A glutamine on the HDIG domain protein from Shuttleworthia sat at a busy junction. In the starting model, a nanobody's framework and its CDR3 loop both closed around this one side chain, at the edge of a largely helical site where greasy residues lay next to acidic ones. Every structure and every change in binding described here was computed, and none was measured.

The target sequence was: MIQLSEQVNPDYIILVEDILSDADFQSLEQYRQHISSNRLQHSINVSYLSWWLARKMNADERMAARAGLLHDFCMYDFYDPANACNESQLLHHPKVAAETSRSHFEISQIEYEAILTHMYPFGPRPLSKVGWIVSHADKMSAFSEMTHVRLGLNRRGRLIPLCGNCA

The starting nanobody was: QVQLVESGGGLVQPGGSLRLSCAASGIDLDNSLVGWYRQAPGKQRELVARSLSYGSPKYADSVKGRFTISRDNDKSTVYLQMNSLKPEDTAVYYCNIIQIGELFPLPLFSWGQGTQVTVSS

In silico complex, binder last:
Amino acid sequence: MIQLSEQVNPDYIILVEDILSDADFQSLEQYRQHISSNRLQHSINVSYLSWWLARKMNADERMAARAGLLHDFCMYDFYDPANACNESQLLHHPKVAAETSRSHFEISQIEYEAILTHMYPFGPRPLSKVGWIVSHADKMSAFSEMTHVRLGLNRRGRLIPLCGNCA
Amino acid sequence: QVQLVESGGGLVQPGGSLRLSCAASGIDLDNSLVGWYRQAPGKQRELVARSLSYGSPKYADSVKGRFTISRDNDKSTVYLQMNSLKPEDTAVYYCNIIQIGELFPLPLFSWGQGTQVTVSS
Repeated sequence: MIQLSEQVNPDYIILVEDILSDADFQSLEQYRQHISSNRLQHSINVSYLSWWLARKMNADERMAARAGLLHDFCMYDFYDPANACNESQLLHHPKVAAETSRSHFEISQIEYEAILTHMYPFGPRPLSKVGWIVSHADKMSAFSEMTHVRLGLNRRGRLIPLCGNCA
Repeated sequence: QVQLVESGGGLVQPGGSLRLSCAASGIDLDNSLVGWYRQAPGKQRELVARSLSYGSPKYADSVKGRFTISRDNDKSTVYLQMNSLKPEDTAVYYCNIIQIGELFPLPLFSWGQGTQVTVSS
């Protein structure tokens, strides 16, 4: 069984520490996301998985980690009717997240576009490896959070459940 | 569940000093991003200081040279030494710790109640 160990954490954290330390970004903790997760927890999960997938796929690790972390950077409750607008949150929140991210941090066009396209196929198609990675990582993280299934990689590089809940 | 407890706030005159503490029972500080934040009435919470287990700490421009973040890993405690305090430093101060240890971490991430610092003549 392949596990990510503590020895990779310094390589990940350095890429995203400015975002993780930002008080506006940390305020995402107050928004519910998936069953037992909040938006901050979900954003970290997507970021970490995007970073790992980028390493495996020879994509830009920094851009994947950062775009994954910022993909839901929206400082409002998606489920509050007072925040309704004339389009669904599936289409709206990626635009808000991309603009909020650009106003708070230095991000590349690839990172900006990855955020915009993370809801494909319900929104625009990803234009880069980073965009595809973030989109897939978001869906995989949401599944893991909703089911409490922990995920890892086998020898073939396939994503499989870890027996963390079996102990 | 990790519990963070801030302490050490109080009322102090301009030019005075305080030392804030954040008790982080159950956290391995070696693998943690640690930060102190503050929120004044009617303002957004802002980063004051942050530290990783490596590299130099980083500080907000408004506190550089006056504040020092430190840690005691044996006591699982984080500190903020605040010197040369000004009325503008009046705020509720919070510590925050992010610990990353697994592929899909449920990071041990919690805010305490904060500790009030009041600087007035």

Residues are numbered sequentially along each chain, with no antibody numbering scheme. The glutamine was the target's Gln26, hydrogen-bonded to the binder's Tyr37 and Asn96 and flanked by its Phe109 and Trp111. The binder's CDR1 and CDR2 covered the target's helix from Ile13 to Ser21, while CDR3 reached across to Ile44, Tyr48 and Leu151. At each step, a script made one or two replacements in the incumbent, the best design up to that point.

The first step was I100N/P105L, both in CDR3. The binder's Ile100 had rested against the target's Ile13, while Pro105 had no lasting contact. Upon these replacements, the complex was predicted to form less readily, and the variant could not be placed reliably on the target. A polar amide is a poor partner for isoleucine, and losing a proline can loosen a loop, so either change could have been responsible.

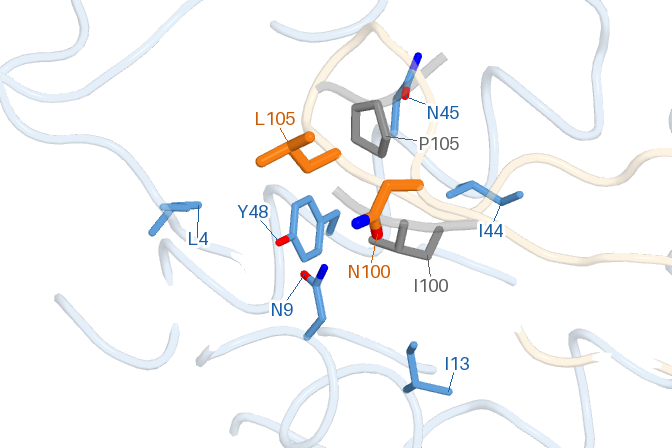
I100N/P105L laid onto the earlier pose near the target's Ile13, Ile44 and Tyr48, with old side chains in gray, new ones in orange and target residues in blue. Dashes in these pictures mark polar contacts in a single prediction; the discussion ignores those that don't recur across predictions.

Next came L33I/Y54M. The binder's Leu33, in CDR1, had leaned on the target's Leu20, and its Tyr54, in CDR2, on Ile14. With L33I/Y54M in place, the target was expected to be engaged less well than by the incumbent. No dependable pose emerged. Both new residues were hydrophobic, which suggested that shape mattered too: isoleucine branches closer to the backbone than leucine, and methionine lacks a flat ring.

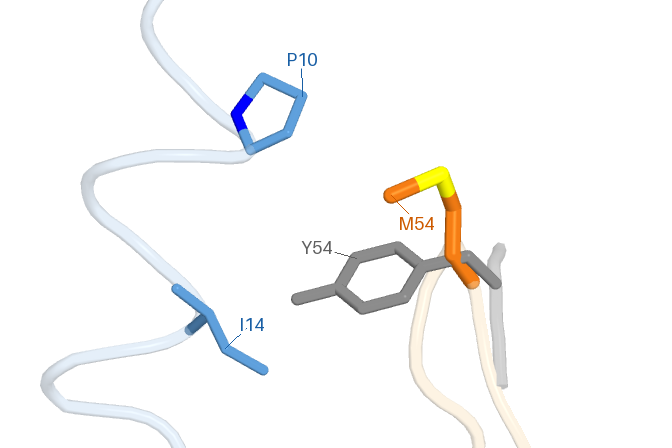
Y54M laid onto the earlier pose, beside the target's Pro10 and Ile14.

R50Q/N96I changed two polar positions. The binder's Arg50, in CDR2, had lain against the target's Glu17 and Ser21, and Asn96, at the base of CDR3, had hydrogen-bonded to Gln26. The computed binding call was a loss, with the variant's position left uncertain. The pair removed both a positive charge beside a glutamate and a hydrogen-bonding amide, and their effects could not be separated.

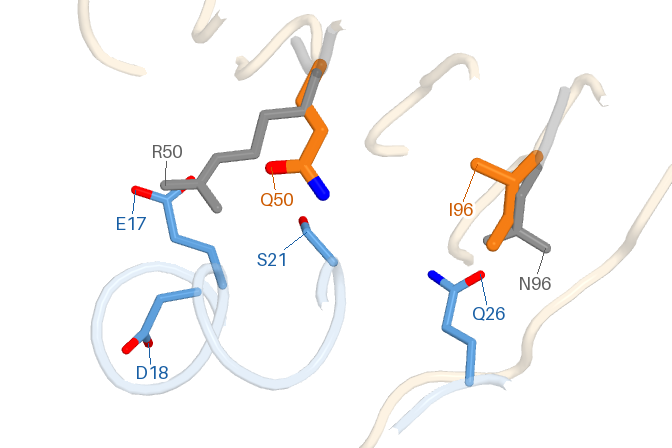
R50Q/N96I laid onto the earlier pose, with the target's Glu17, Asp18, Ser21 and Gln26.

N96L then changed the binder's partner for the target's Gln26 on its own. It was predicted to be an affinity-reducing change and gave no trustworthy pose. Leucine is roughly the size and shape of asparagine but its side chain cannot form hydrogen bonds, so the likely cost was leaving the glutamine's amide facing a hydrocarbon.

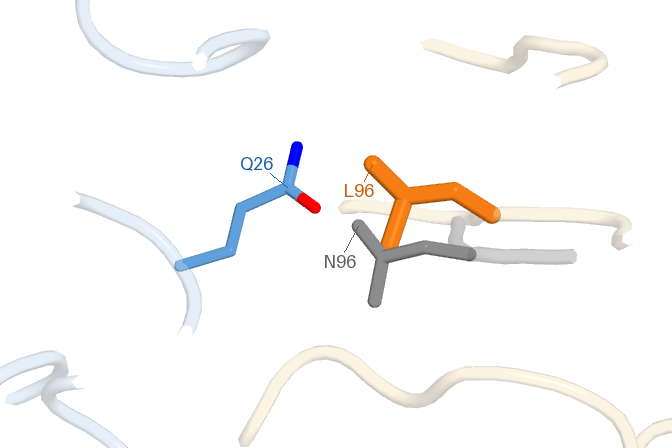
N96L beside the target's Gln26.

N96Y put an aromatic ring in place of the same hydrogen-bonding asparagine. This variant lost predicted affinity, and its placement was also unresolved. Tyrosine can form a hydrogen bond, but its hydroxyl sits much farther from the backbone. Taken with the isoleucine and leucine variants, this suggested that the binder's position 96 needed a polar group at short reach.

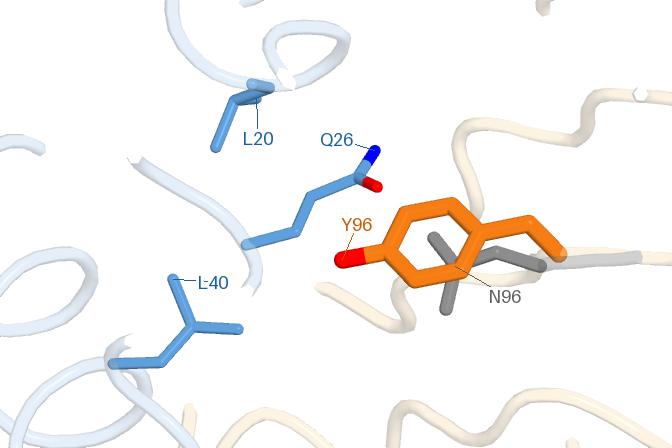
N96Y with the target's Leu20, Gln26 and Leu40.

The following step was N31G/P107V. The binder's Asn31, in CDR1, had no regular partner, while Pro107, in CDR3, had sat against the target's Ile44. The variant was predicted to bind more tightly and became the incumbent.

The new residues did little directly: Gly31 grazed the target's Val8, and Val107 held no persistent contact. Elsewhere, however, the binder's Leu108 settled on the target's Ile44, Arg50 gained a hydrogen bond to Ser21, and Phe104 formed a backbone-to-backbone hydrogen bond with Leu151. Adding a glycine and removing a proline both free the backbone, which may have let neighboring residues fit better.

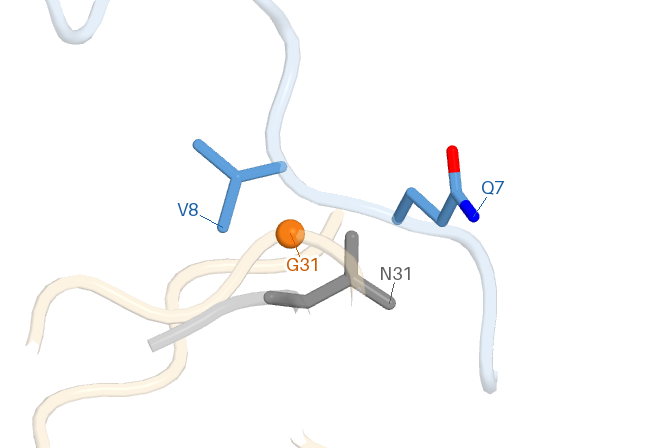
N31G near the target's Gln7 and Val8.

G31N/L52F restored the CDR1 asparagine and enlarged a CDR2 residue. The binder's Gly31 had only brushed the target's Val8, and Leu52 had touched Ile13 and Glu17. Upon G31N/L52F, the modelled complex formed about as readily as before, so the incumbent stayed.

Asn31 hydrogen-bonded to the target's Gln7, and Phe52 lay on Ile13. But the binder's Arg50 and Phe104 lost their recently gained hydrogen bonds, and its Tyr37 no longer packed against the target's Gln26. The gains and losses may simply have canceled.

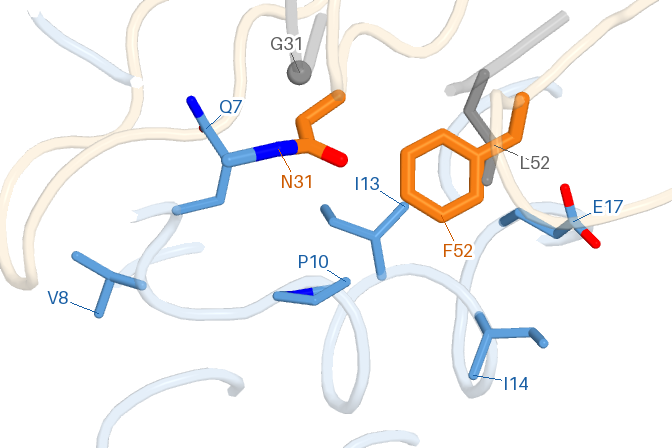
G31N/L52F with the target's Gln7, Val8, Ile13 and Glu17.

Q99T shortened a CDR3 side chain that had made only glancing contact with the target's Val8. With Q99T in place, the target was predicted to be engaged about as well as by the incumbent, and the replacement was not kept. The threonine found no consistent partner. Exchanging one polar residue for another on the fringe of the interface apparently mattered little.

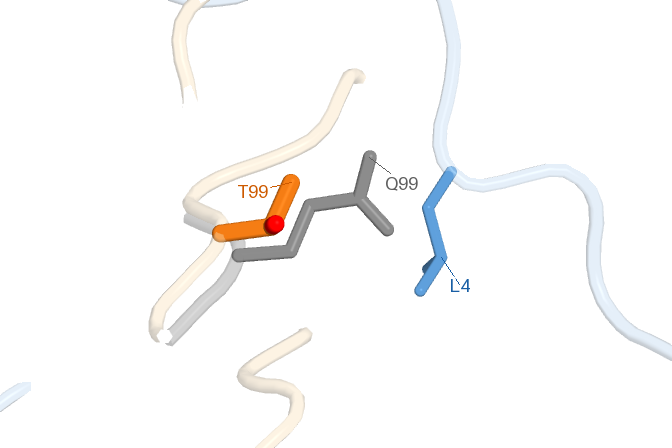
Q99T near the target's Leu4.

R50K/L106N came next. In the incumbent, the binder's Arg50 lay along the target's Glu17, Asp18 and Ser21, with a salt bridge to Glu17 and a hydrogen bond to Ser21. Its Leu106, in CDR3, packed against the target's Ile44 and Tyr48 and made backbone hydrogen bonds to Gln41 and Asn45. The predicted call was a loss, and no convincing pose was found.

Lysine keeps the charge but lacks arginine's broad guanidinium group, which can serve several partners at once. Asparagine, meanwhile, put a polar group where leucine had covered a nonpolar surface. Either could explain the result.

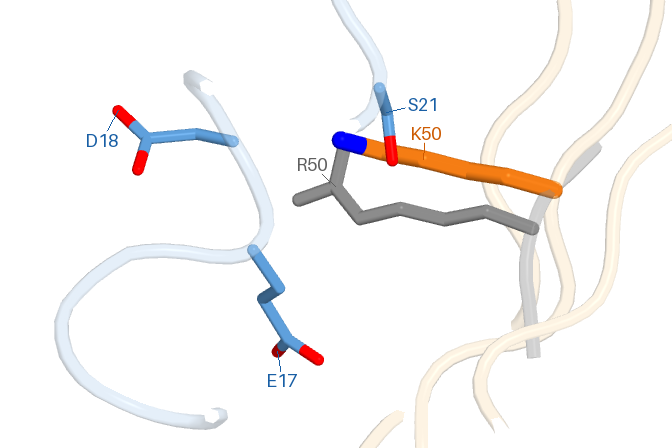
R50K facing the target's Glu17, Asp18 and Ser21.

S32W/V107S involved two peripheral binder residues: Ser32, in CDR1, had skimmed the target's Val8, and Val107 had no steady partner. The pair was computed to reduce affinity, and the variant did not settle into a clear pose. Tryptophan may have been too large for its spot, or serine may have altered the CDR3 loop, but the contacts offered no explanation.

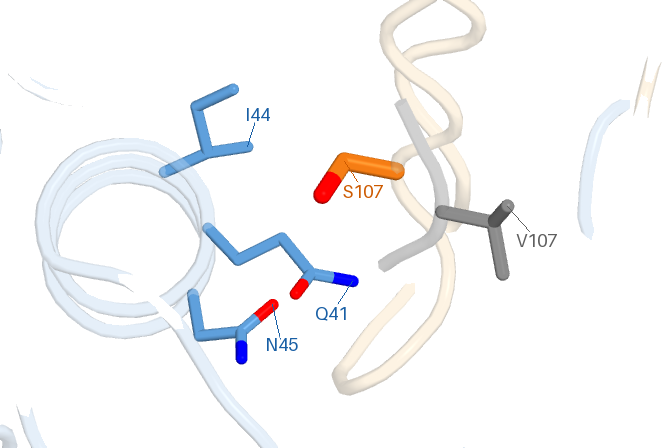
V107S near the target's Gln41, Ile44 and Asn45.

L52F/G55R changed CDR2 in two places. The binder's Leu52 had touched the target's Ile13 and Glu17, while Gly55 had no stable contact. The variant gained predicted affinity and took over as the incumbent.

Phe52 spread across the target's Pro10, Ile13 and Ile14, while Arg55 lay on Ile14 and formed a salt bridge with Glu17. The binder's Tyr54 lost a contact with the target's Pro10, and its Leu108 lost one with Gln41. A broad ring suits a hydrophobic patch, and arginine can rest its hydrocarbon stem on such a patch while its tip reaches an acid. Since L52F had been neutral when paired with G31N, the arginine was a tempting explanation, but neither replacement was tested alone.

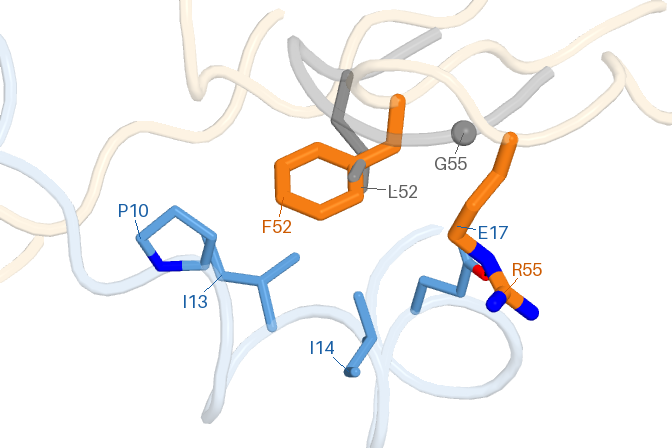
L52F/G55R with the target's Pro10, Ile13, Ile14 and Glu17.

F109G removed a ring from the end of CDR3. The binder's Phe109 had touched the target's Gln26 and Leu40 at the start, though it had no steady contact in the current incumbent. The variant was modelled as a looser binder. Gly109 just reached the target's Glu29, and the binder's Ile100 gained a backbone hydrogen bond to the target's Asn9. Those contacts did not account for the loss, but the ring may have been supporting the loop itself.

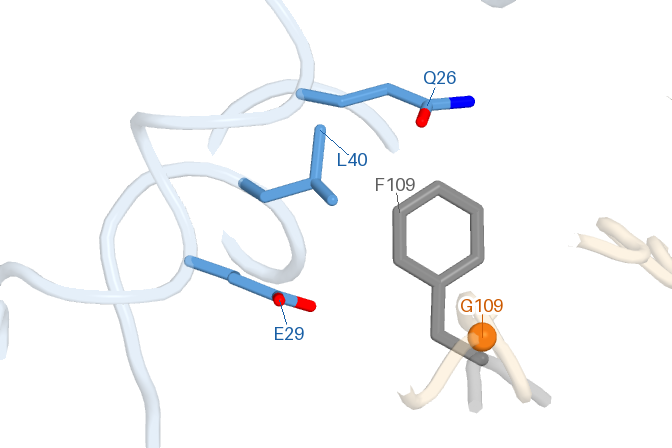
F109G with the target's Gln26, Glu29 and Leu40.

Then came L33R/G101T. The binder's Leu33 had been nestled against the target's Glu17 and Leu20, and Gly101, in CDR3, had no regular contact. Upon these replacements, the complex was predicted to form far less readily, and no credible pose remained.

The nearby glutamate might seem to invite an arginine, but the binder's Arg50 and Arg55 were already there. Another long, charged side chain could have crowded them and spoiled the fit against the target's Leu20. Along with the earlier L33I pair, this hinted at a snug site, although threonine could also have strained a turn that relied on glycine.

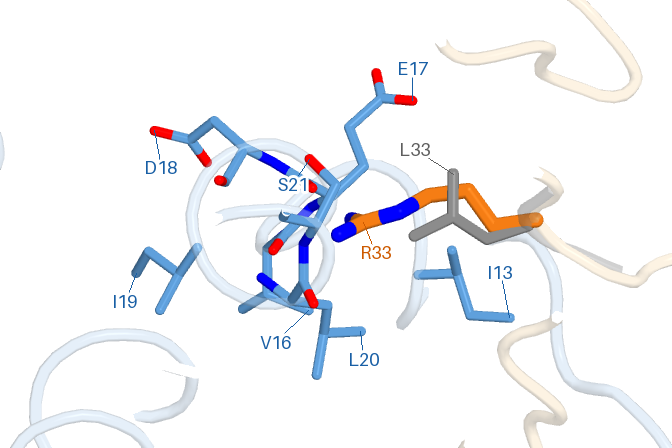
L33R laid onto the earlier pose, among the target's Ile13, Glu17, Leu20 and Ser21.

L106I moved a single methyl group on a binder residue that by then only lightly touched the target's Gln41 and Asn45. With L106I in place, predicted engagement was worse than the incumbent's. The isoleucine made just a faint contact with the target's Arg150. Such weak contacts explained little, though branching next to the backbone may have disfavored the loop's shape.

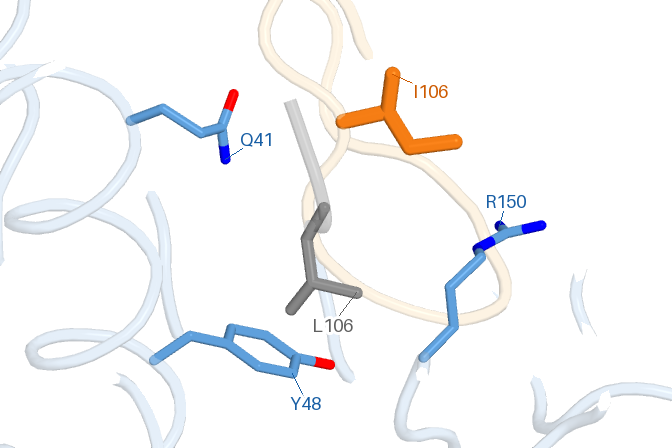
L106I with the target's Gln41, Tyr48 and Arg150.

F104Y/F109I changed both CDR3 phenylalanines. The binder's Phe104 had lodged against the target's Asn45, Ser141 and Leu151, while Phe109 still lacked a steady partner. The computed binding call was a loss.

Tyr104 kept those neighbors, hydrogen-bonded to the target's Ser141 and paired its backbone with Leu151, and Ile109 touched Leu40. The added contacts made the outcome hard to explain. Burying a hydroxyl may have cost more than its bond returned, or the loop may again have missed the ring at position 109.

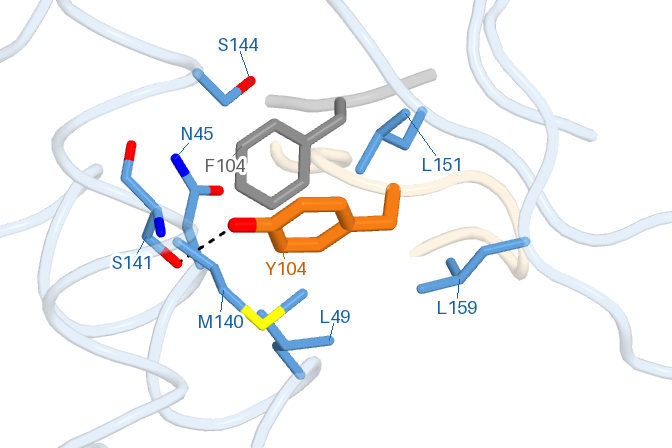
F104Y with the target's Asn45, Ser141 and Leu151.

F104I/V107S placed a smaller hydrophobe where the binder's Phe104 met the target's Asn45, Ser141 and Leu151, and a serine in place of the unengaged Val107. This was predicted to be an affinity-reducing change.

Ile104 still touched the target's Asn45 and Leu151 and made a backbone hydrogen bond with the latter, but did not reach Ser141. Ser107 brushed the target's Gln41, and the binder's Phe52 came off Ile14. Isoleucine may have held the loop in the same place while filling it less well. V107S had also appeared in an earlier losing pair, so the blame remained shared.

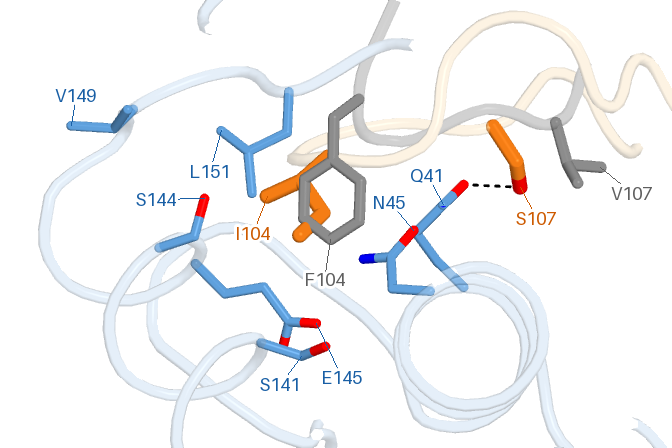
F104I/V107S with the target's Gln41, Asn45, Ser141 and Leu151.

F104G removed the binder's side chain altogether from its seat against the target's Asn45, Ser141 and Leu151. The variant gained predicted affinity and became the incumbent.

The pose shifted, leaving Gly104 in light contact with the target's Ile44, Asn45 and Tyr48. The binder's Ile100 now packed on the target's Ile44, its Leu106 on Leu40, and its Phe109 on Glu29. Phenylalanine, tyrosine and isoleucine had all kept the loop against the target's Leu151. Glycine apparently released it, letting other CDR3 residues find a better fit.

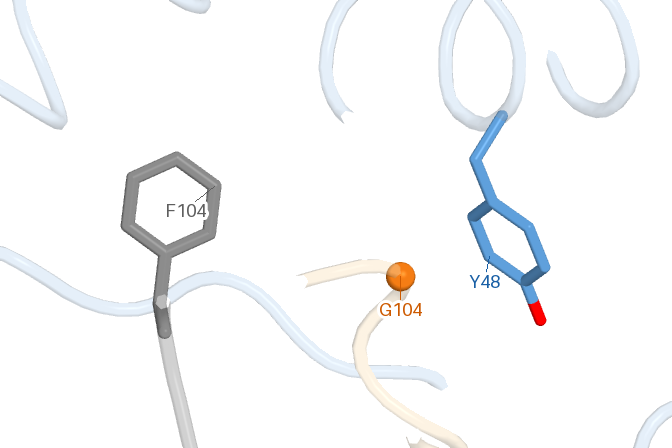
F104G near the target's Tyr48, with the old binder laid onto the new pose.

That design was the overall best, carrying N31G/L52F/G55R/F104G/P107V. It was predicted to bind far better than the starting nanobody, although its interface was modelled with only moderate confidence.

The final sequence was: QVQLVESGGGLVQPGGSLRLSCAASGIDLDGSLVGWYRQAPGKQRELVARSFSYRSPKYADSVKGRFTISRDNDKSTVYLQMNSLKPEDTAVYYCNIIQIGELGPLVLFSWGQGTQVTVSS

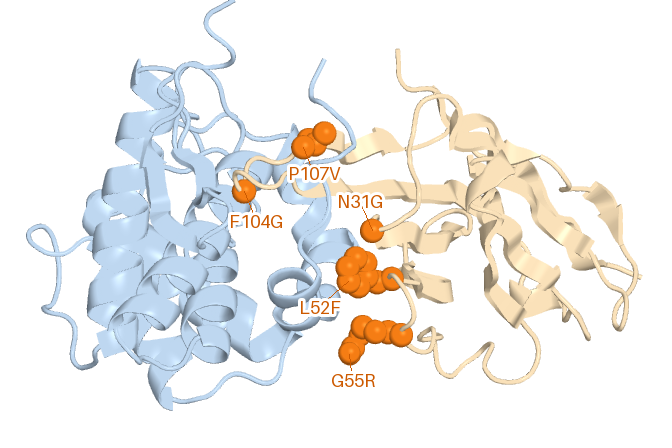
The final complex, with the target in pale blue, the binder in pale orange and the side chains that differ from the start as orange spheres.

Against this target, the predictions favored hydrophobic cover with positive charge alongside it. The binder's Phe52 covered the target's Pro10, Ile13 and Ile14, its Leu33 and Ile98 met Leu20, and its Arg50 and Arg55 formed salt bridges with Glu17. The target's Gln26 was served by a short amide at binder position 96 and the framework's Tyr37 and Trp111. In CDR3, the favored arrangement used Ile100, Leu106 and Phe109 to cover the target's Ile13, Leu40 and Ile44, with glycine at 104 giving the loop room to move.

The predictions argued against hydrophobic or bulky residues at binder position 96, branching near the backbone at 106, and removing the ring at 109. On the weaker evidence of paired replacements, they also discouraged changing Leu33 or Arg50, making Ile100 polar, or putting serine at 107. Above all, they favored a CDR3 that fitted as a whole, even at the price of one well-packed side chain.